The target is an archaeal flavin reductase-like domain-containing protein.

Target sequence: MIWEIIKRRDLYRSVLVSVRAPIIVLGQEEVRDNVGVVHWHMPASLEPVKYAISVRSDDSIKNMISRAGNFVVNFVGYEYRNHVLACENEDGLFVDIFEFLGFTKKNSIIIESPRIKEAKVFLECEVEQEFDSGDHTIFIGKVVGP

Starting antibody Fv, with VH and VL each numbered sequentially: VH: QVQLQESGPGLVAPSQSLSITCTVSGFSLTRYRMNWVRQPPGKGLEWLGMINQSGYTSYNSALKSRLSISKDNSKSQVFLKMNSLHTDDTARYYCARMDKLSLDYWGQGTTLTVSS VL: DIVLTQSPASLSASVGETVTITCRASGNINDDLAWYQQKQGKSPQLLVYYALLLEDGVPSRFSGSGSGTQYSLKINSLQPDDFGSYYCQHGTLTQITFGGGTKLEIK

The predicted pose of the binder on its target:
Amino acid sequence: MIWEIIKRRDLYRSVLVSVRAPIIVLGQEEVRDNVGVVHWHMPASLEPVKYAISVRSDDSIKNMISRAGNFVVNFVGYEYRNHVLACENEDGLFVDIFEFLGFTKKNSIIIESPRIKEAKVFLECEVEQEFDSGDHTIFIGKVVGP
Amino acid sequence: QVQLQESGPGLVAPSQSLSITCTVSGFSLTRYRMNWVRQPPGKGLEWLGMINQSGYTSYNSALKSRLSISKDNSKSQVFLKMNSLHTDDTARYYCARMDKLSLDYWGQGTTLTVSS
Amino acid sequence: DIVLTQSPASLSASVGETVTITCRASGNINDDLAWYQQKQGKSPQLLVYYALLLEDGVPSRFSGSGSGTQYSLKINSLQPDDFGSYYCQHGTLTQITFGGGTKLEIK
């Protein structure tokens, strides 16, 4: 499955990245989920398997990935293109971003960040590298599941 | 019940290598990033590097060419190696556990003196 | 790379006074800032994480504040046990930076 996605990357121009992390709300720590559209993504290694994403540095999801140290890359089919467009126009600091977008939240197998049930494929990633690239931040994650 | 303890050689000659071991208990090295920090006498804290849950390492760029961090999860041990020692490397060396992008538990530190 | 500039470098104060230590970051660090206390001859101890939140067991006379690039640690009603050195710290998943430290001495 992952090898087919790597070989046919142009079929997935955008992916949905999901994360669970603490944020500060009214002076208190709260754990929240977020989902963001990522257009700039690529396989980063075949052995071990790694995946890279580039997110806007001013997007709330960037700071959440930095705190969580993990994220899920969700590959959704073209039938969800309107959900992806809706996600692109929203910040994921809503209480129930999955319900707002019309996606079903499911627990991941290895990491704490949730996955999208409707995704054809999902990659559970542990962050190995994080670095600035101008107005974007690049995360390279080791794929640890499934 | 979380405990970290560093052990090292104490005194080393210039140009030699340093090896320090951090032994931890009360948590698993598979669940936390571990860091090395040093403090020269009378000076501030200097971060040396870290090792993540999967064994990936990151280093202070100024020292990267001389540093190596590794771990043995089954022995609950993290290792720091530093090559080509200079008298300026005289310091107290700490290991520390990372949580919430902060260092929540520290060892007592071990002193390294680099002297001829 | 983020640089943390801590001020003052040293501070003299009496028991019962209130003091404030500042930490300025060279860029926005999104409240990912910690404060440490180090008593003479001891290891550093975490006081504050995420700029605002007290670590368990830390007295409520300590408080963190700030956002963006400007952060502060306030110590109300100084006790004899509060004298020592204080450090701010910023961390990411791959890098940690410390401020230069503030030495708090009894007047």
């Amino acid at each position: 499955m992952i090898w087919e996605i790597i070989k046919r990357r142009d079929l997935y121009r955008s992916v949905l990245v999901s994360v669970r992390a603490p944020i500060i709300v009214l002076g208190q720590e709260e754990v929240r989920d977020n989902v963001g559209v990522v257009h700039w993504h690529m396989p980063a290694s075949l052995e071990p398997v790694k995946y890279a994403i580039s997110v806007r540095s001013d997007d709330s999801i960037k700071n959440m990935i930095s705190r969580a140290g993990n994220f899920v890359v969700n590959f959704v089919g073209y039938e969800y293109r309107n959900h992806v467009l809706a996600c692109e126009n929203e910040d994921g600091l809503f209480v129930d971003i999955f319900e707002f977008l019309g996606f079903t939240k499911k627990n991941s197998i290895i990491i704490e960040s949730p996955r999208i049930k409707e995704a054809k494929v999902f990659l559970e990633c542990e962050v190995e590298q994080e670095f600035d690239s101008g107005d974007h931040t690049i995360f390279i994650g080791k794929v640890v599941g499934p | 019940q979380v405990q970290l303890q560093e052990s090292g050689p104490g005194l080393v000659a210039p140009s030699q290598s340093l090896s320090i071991t951090c032994t931890v208990s009360g948590f698993s090295l598979t669940r936390y990033r571990m860091n090395w920090v040093r403090q020269p006498p009378g000076k501030g804290l200097e971060w040396l590097g870290m090792i993540n849950q999967s064994g990936y390492t990151s280093y202070n760029s100024a020292l990267k060419s001389r540093l190596s961090i590794s771990k043995d999860n089954s022995k609950s041990q993290v290792f720091l190696k530093m090559n080509s020692l200079h008298t300026d490397d005289t310091a107290r060396y700490y290991c520390a556990r990372m949580d919430k992008l902060s260092l929540d538990y520290w060892g007592q530190g071990t002193t390294l003196t680099v002297s001829s | 790379d983020i640089v943390l500039t801590q001020s003052p470098a040293s501070l003299s104060a009496s028991v019962g006074e209130t003091v404030t230590i500042t930490c300025r970051a060279s860029g926005n660090i999104n409240d990912d800032l910690a404060w440490y206390q180090q008593k003479q001859g001891k290891s550093p101890q975490l006081l504050v994480y995420y700029a605002l939140l007290l670590e368990d067991g830390v007295p409520s006379r300590f408080s963190g504040s700030g956002s963006g690039t400007q952060y502060s640690l306030k110590i109300n009603s100084l006790q004899p046990d509060d004298f020592g050195s204080y450090y701010c710290q910023h961390g990411t998943l791959t890098q940690i930076t410390f401020g230069g430290g503030t030495k708090l001495e009894i007047k």

All structures and binding outcomes described here are computed predictions, not experimental measurements.

The first mutant has phenylalanine in place of VH Lys100, a CDR-H3 residue that forms a salt bridge with target Glu29 (residues without a VH or VL label are the target's). Against the parent, meaning the best design so far, the mutation is predicted to be severely damaging. No reliable binding orientation emerges, probably because an aromatic ring cannot replace the positive charge that complements Glu29.

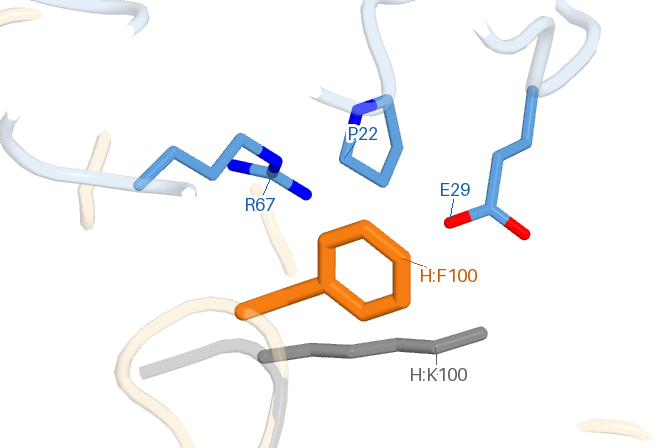
Phenylalanine in place of VH Lys100 near Pro22, Glu29 and Arg67, with the old side chain gray, the new one orange and target residues blue. Dashes in these pictures mark polar contacts in a single prediction; the description keeps to bonds found in a majority of the models.

Serine is tried in place of VL Thr94, which rests against Gln129 from CDR-L3. The modelled interface improves, and this mutant becomes the parent. The serine hydrogen-bonds to the Glu130 backbone, and VH Leu101 gains contact with Ser66. Removing a methyl group may let the loop settle more comfortably against the target strand.

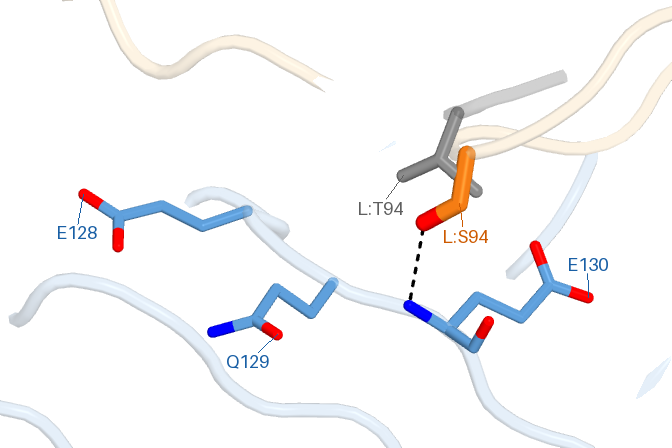
Serine in place of VL Thr94, beside Glu128, Gln129 and Glu130.

The next mutant combines isoleucine in place of VH Asn52, proline in place of VH Gln53 and alanine in place of VL Leu93. The asparagine grazes Val127 and Glu128, the glutamine has no lasting contact, and the leucine lies against Ser66, Gly69 and Val127. The combination is predicted to be advantageous and is carried forward. Both new CDR-H2 residues meet Glu126, and the isoleucine also covers Glu128, plausibly using the nonpolar stems of these glutamates. The alanine retains the Val127 contact and a main-chain hydrogen bond to Glu130, while VH Arg33 gains a bond to the Gly69 backbone. No single mutation can be credited.

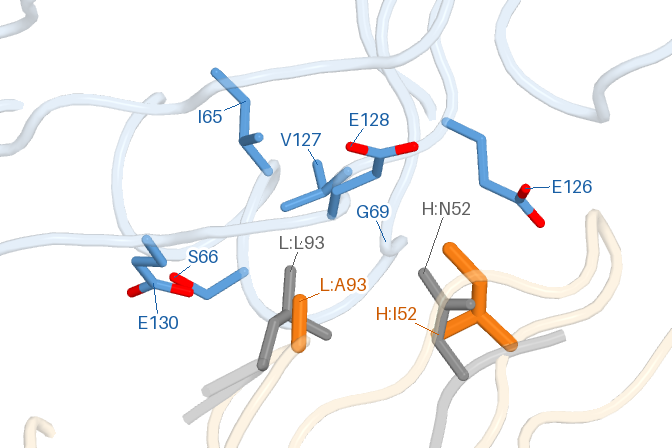
Alanine in place of VL Leu93 and isoleucine in place of VH Asn52, with Ser66, Gly69, Glu126, Val127 and Glu128.

Arginine is introduced in place of VL Thr92, which sits against Glu130. This mutant is a far poorer predicted binder and cannot be placed on the target with confidence. Although the neighbouring glutamate offers an opposite charge, there may be too little room for so long a side chain.

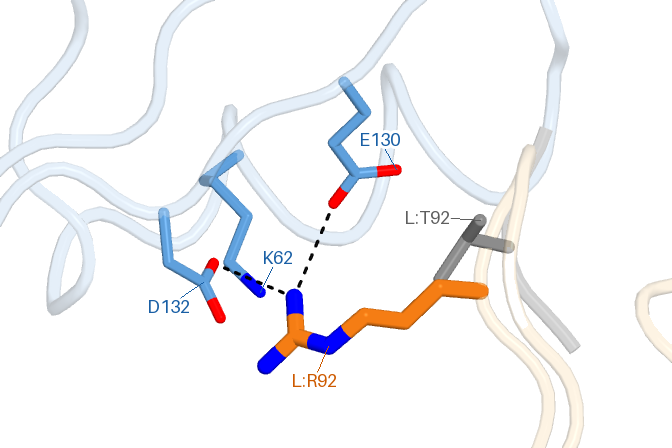
Arginine in place of VL Thr92, near Lys62, Glu130 and Asp132.

Arginine in place of VH Tyr56 comes with asparagine in place of VL Asp31 and serine in place of VL Asp32. The tyrosine contacts Glu128 and hydrogen-bonds to Gln129, VL Asp31 brushes Arg67, and VL Asp32 forms a salt bridge with it. The set is expected to reduce affinity sharply, and the binding mode becomes uncertain. Losing the charge partner of Arg67 is a plausible cause, though it is not tested alone.

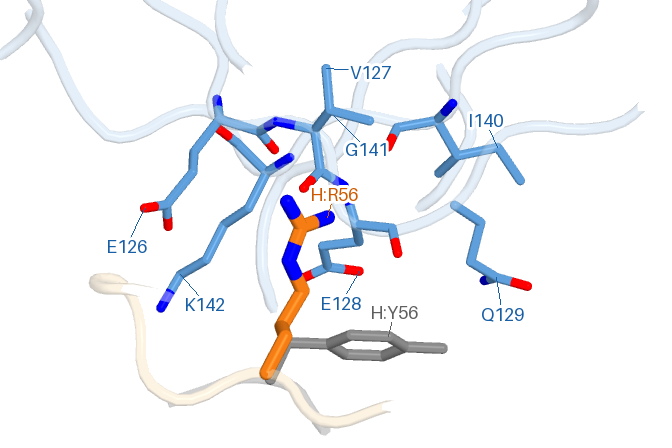
Arginine in place of VH Tyr56, overlaid on the parent's pose near Glu128, Gln129 and Lys142.

Another mutant carries leucine in place of VL Tyr49, valine in place of VL Tyr50 and glutamate in place of VL Ser94. The first tyrosine, a framework residue, hydrogen-bonds to Glu29, and the second covers Pro22, Ile24 and Arg67. In this parent the serine only skims Glu128, Gln129 and Glu130. The mutations are predicted to destabilize the complex greatly, leaving no well-defined arrangement. The loss of both rings and the added charge near two target glutamates could each contribute.

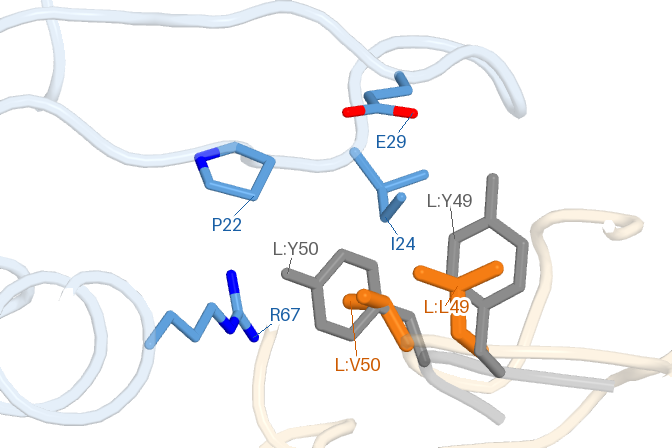
Leucine in place of VL Tyr49 and valine in place of VL Tyr50, with Pro22, Ile24, Glu29 and Arg67.

Alanine in place of VL Leu52, which contacts Ile24 and Gly27, is paired with threonine in place of the lightly engaged VL Ser94. The modelled interface deteriorates. The threonine lies against Glu128 and Gln129, but the alanine makes no persistent contact. Lost packing may matter, as may the return to threonine, which was already less favorable than serine.

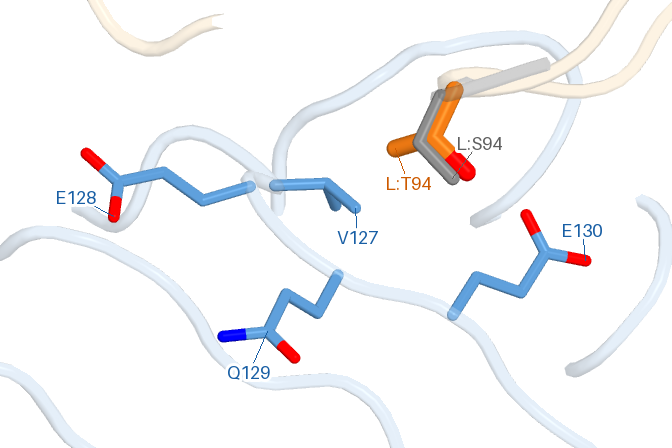
Threonine in place of VL Ser94, along the strand from Val127 to Glu130.

Asparagine in place of VH Ser58, which just reaches Glu128, accompanies leucine in place of VH Met98, which has no steady partner on the target. The pair is expected to enhance affinity and joins the parent. The asparagine hydrogen-bonds to the Glu128 backbone, although VL Ala93 loses its main-chain bond to Glu130. The longer reach of the amide is a likely explanation, but the leucine, still without stable contact, could act indirectly.

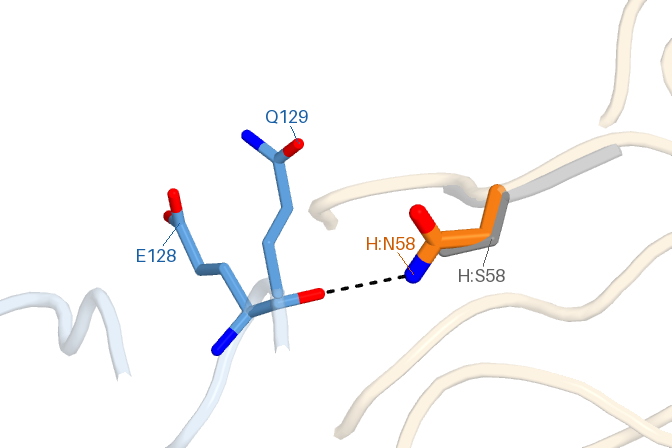
Asparagine in place of VH Ser58, beside Glu128 and Gln129.

Next come alanine in place of VH Pro53, which rests on Glu126, and asparagine in place of VL Tyr50, which spans Pro22, Ile24 and Arg67. The result is a poorer predicted binder. The alanine backbone bonds to Glu126, and the asparagine touches Ile24 and bonds to Arg67, but no longer covers Pro22. VL Leu52 also loses Gly27. New hydrogen bonds apparently do not compensate for the lost packing or proline rigidity.

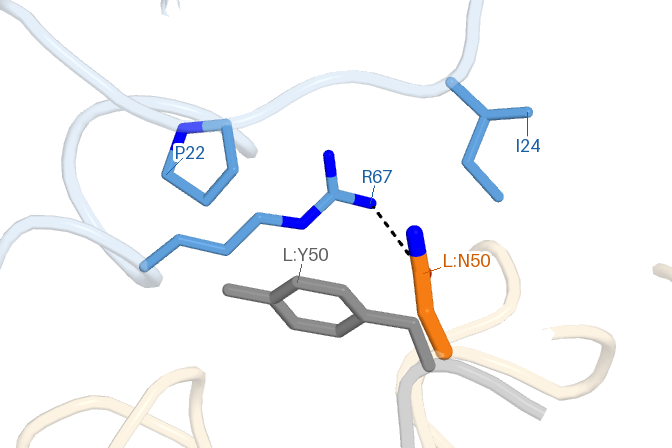
Asparagine in place of VL Tyr50, with Pro22, Ile24 and Arg67.

Aspartate in place of the same VL Tyr50 is combined with serine in place of VL Leu52, which now contacts Gly27. These mutations are predicted to be highly damaging. The aspartate forms a salt bridge with Arg67 but lies close to Glu29, the serine disengages, and VL Asn30 loses its main-chain bond to Arg67. Repulsion from Glu29 and reduced nonpolar contact probably outweigh the new ion pair.

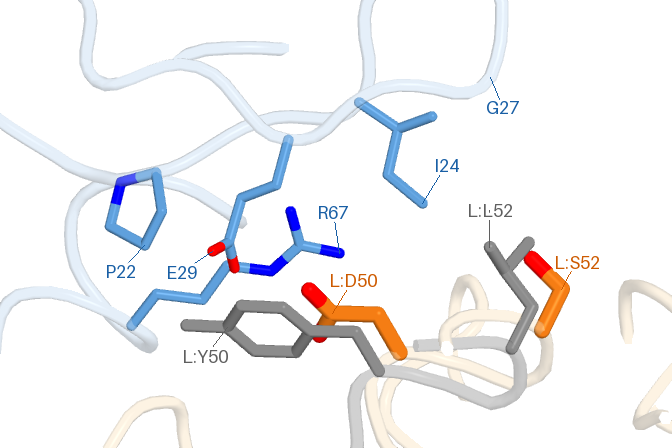
Aspartate in place of VL Tyr50 and serine in place of VL Leu52, near Ile24, Gly27, Glu29 and Arg67.

Valine in place of VH Ile52, serine in place of VL Thr92 and histidine in place of VL Ala93 are tested together. The isoleucine contacts Glu126 and Glu128, the threonine Glu130, and the alanine Val127. The combination is predicted to destabilize the complex. The histidine bonds to the backbones of Ser66 and Arg67, but both shortened side chains retain only glancing contact. The salt bridge from VH Arg31 to Glu112 and the bond from VH Arg33 to Gly69 also disappear, suggesting that local gains come at the expense of the wider fit.

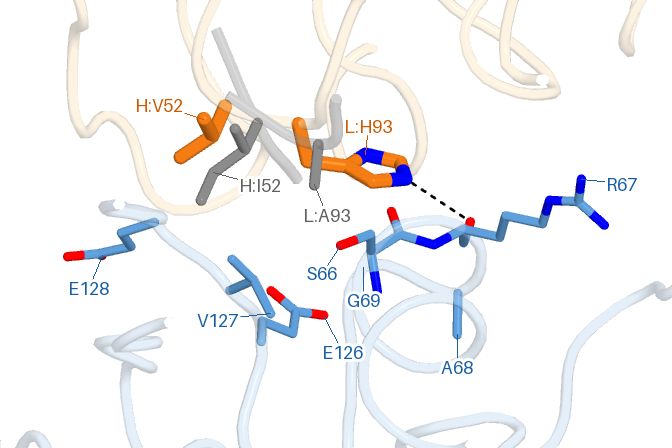
Histidine in place of VL Ala93 and valine in place of VH Ile52, with Ser66 to Gly69 and Glu126 to Glu128.

Tyrosine is introduced in place of both VH Ser54, which hydrogen-bonds to Glu126, and VH Leu101, which lies against Ser66 and Arg67. The modelled interface deteriorates drastically, and no dependable placement is found. One or both sites may be too confined for an aromatic ring.

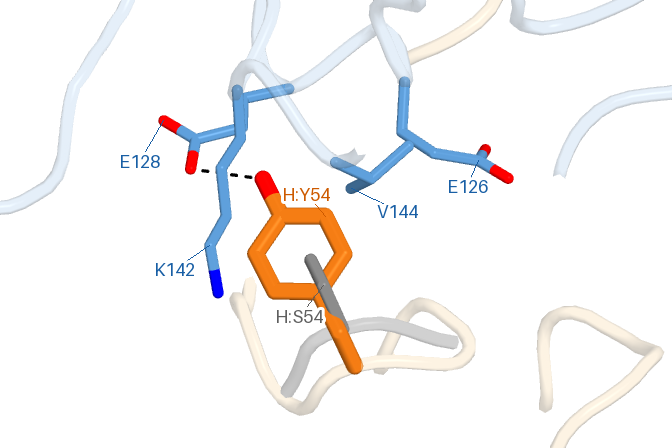
Tyrosine in place of VH Ser54, near Glu126, Glu128, Lys142 and Val144.

In CDR-L1, tryptophan in place of VL Asn30 accompanies glycine in place of VL Asp31. The asparagine contacts Asn63 and bonds through its backbone to Arg67, which the aspartate only brushes. The mutations are predicted to be tolerated, with little change, so the parent stands. The tryptophan reaches Asp58 as well as Asn63, perhaps offsetting the loss of the Arg67 bond and of contact between VL Leu52 and Gly27.

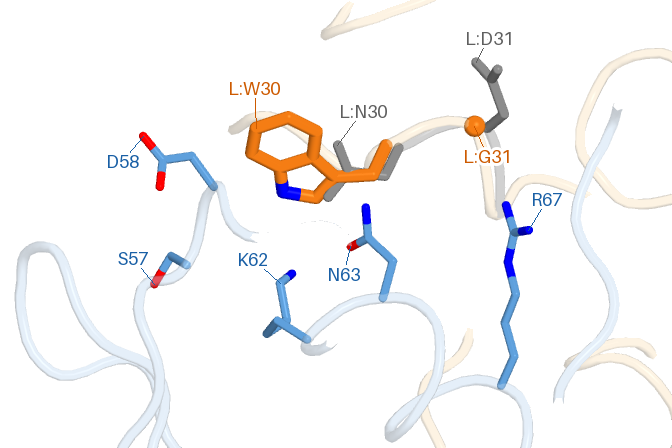
Tryptophan in place of VL Asn30 and glycine in place of VL Asp31, with Asp58, Asn63 and Arg67.

Leucine is tried in place of VH Ile52, which lies across Glu126 and Glu128. Expected affinity is essentially unchanged, and the isoleucine is retained. Leucine keeps both contacts, although VH Tyr56 no longer rests against Gln129. Either isomer seems to supply enough nonpolar surface here.

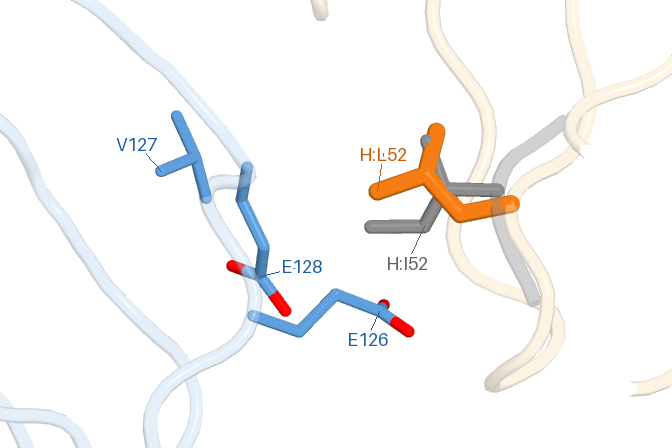
Leucine in place of VH Ile52, beside Glu126, Val127 and Glu128.

Serine in place of VH Tyr56 alters a residue that covers Glu128 and Gln129 and hydrogen-bonds to the latter. The mutant is a comparable predicted binder and is not adopted. The serine contacts and bonds to Glu128, while the VH Ser54 backbone gains a bond to Lys142. These polar interactions may make up for the missing ring.

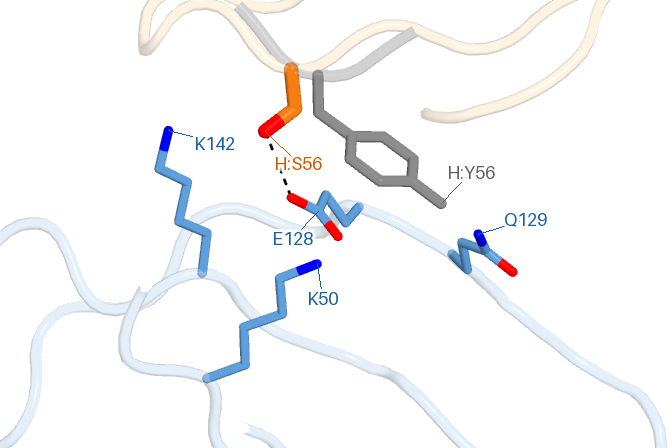
Serine in place of VH Tyr56, with Lys50, Glu128, Gln129 and Lys142.

Lysine in place of VH Asn58 is combined with histidine in place of VH Leu101 and arginine in place of VL Leu53. The original residues respectively bond to the Glu128 backbone, contact Ser66 and Arg67, and rest against Glu29. The set is expected to reduce affinity. The antibody adopts a different orientation, with the lysine bonding to the Arg67 backbone, the histidine to the Val127 backbone, and the arginine pairing with Glu47. Because the whole interface shifts, these contacts do not reveal which mutation is responsible.

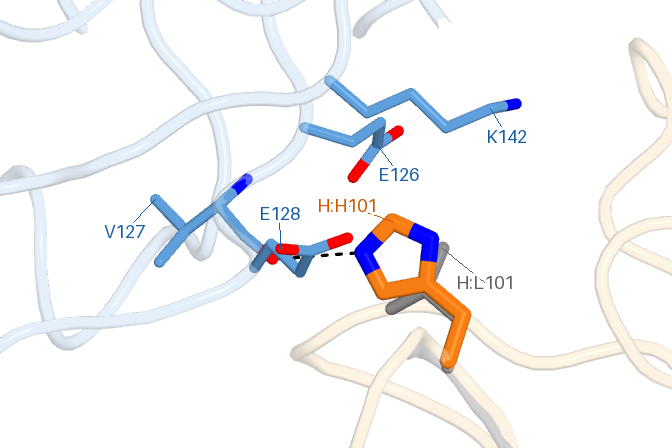
Histidine in place of VH Leu101 near Glu126, Val127 and Lys142, with the parent overlaid on the mutant's pose.

The best design overall is a far better predicted binder than the starting Fv, with a confidently modelled interface. It has isoleucine in place of VH Asn52, proline in place of VH Gln53, asparagine in place of VH Ser58, leucine in place of VH Met98, alanine in place of VL Leu93 and serine in place of VL Thr94.

Its sequence is: VH: QVQLQESGPGLVAPSQSLSITCTVSGFSLTRYRMNWVRQPPGKGLEWLGMIIPSGYTNYNSALKSRLSISKDNSKSQVFLKMNSLHTDDTARYYCARLDKLSLDYWGQGTTLTVSS VL: DIVLTQSPASLSASVGETVTITCRASGNINDDLAWYQQKQGKSPQLLVYYALLLEDGVPSRFSGSGSGTQYSLKINSLQPDDFGSYYCQHGTASQITFGGGTKLEIK

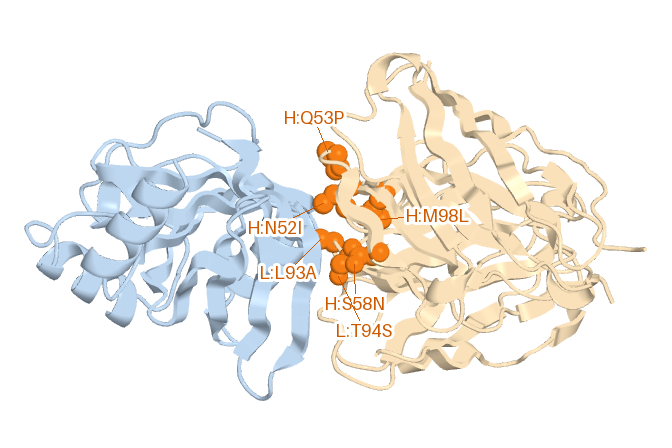
The final complex, with the target pale blue, the binder pale orange and side chains that differ from the start as orange spheres.

The predictions favor a binder that complements two target charges, with VH Lys100 facing Glu29 and VL Asp32 facing Arg67. Alongside these, they favor tyrosines at VL 49 and 50 and leucine at VL 52, which bond to Glu29 and cover the surface around Pro22, Ile24 and Gly27. Of these residues, only the lysine is tested alone.

Along the strand from Glu126 to Glu130, the preferred arrangement has isoleucine or leucine at VH 52, followed by proline and a hydrogen-bonding serine. VH Arg33 and VH Asn58 bond to the target backbone, and VL 92 to 94 carry compact side chains. VH 56, VL 30 and VL 31 allow some variation. The predictions argue against a hydrophobic ring at VH 100 and arginine at VL 92 and, on the evidence of combined mutations, against an acid near Glu29, smaller side chains at VL 50 and 52, and bulky rings at VH 54 and 101.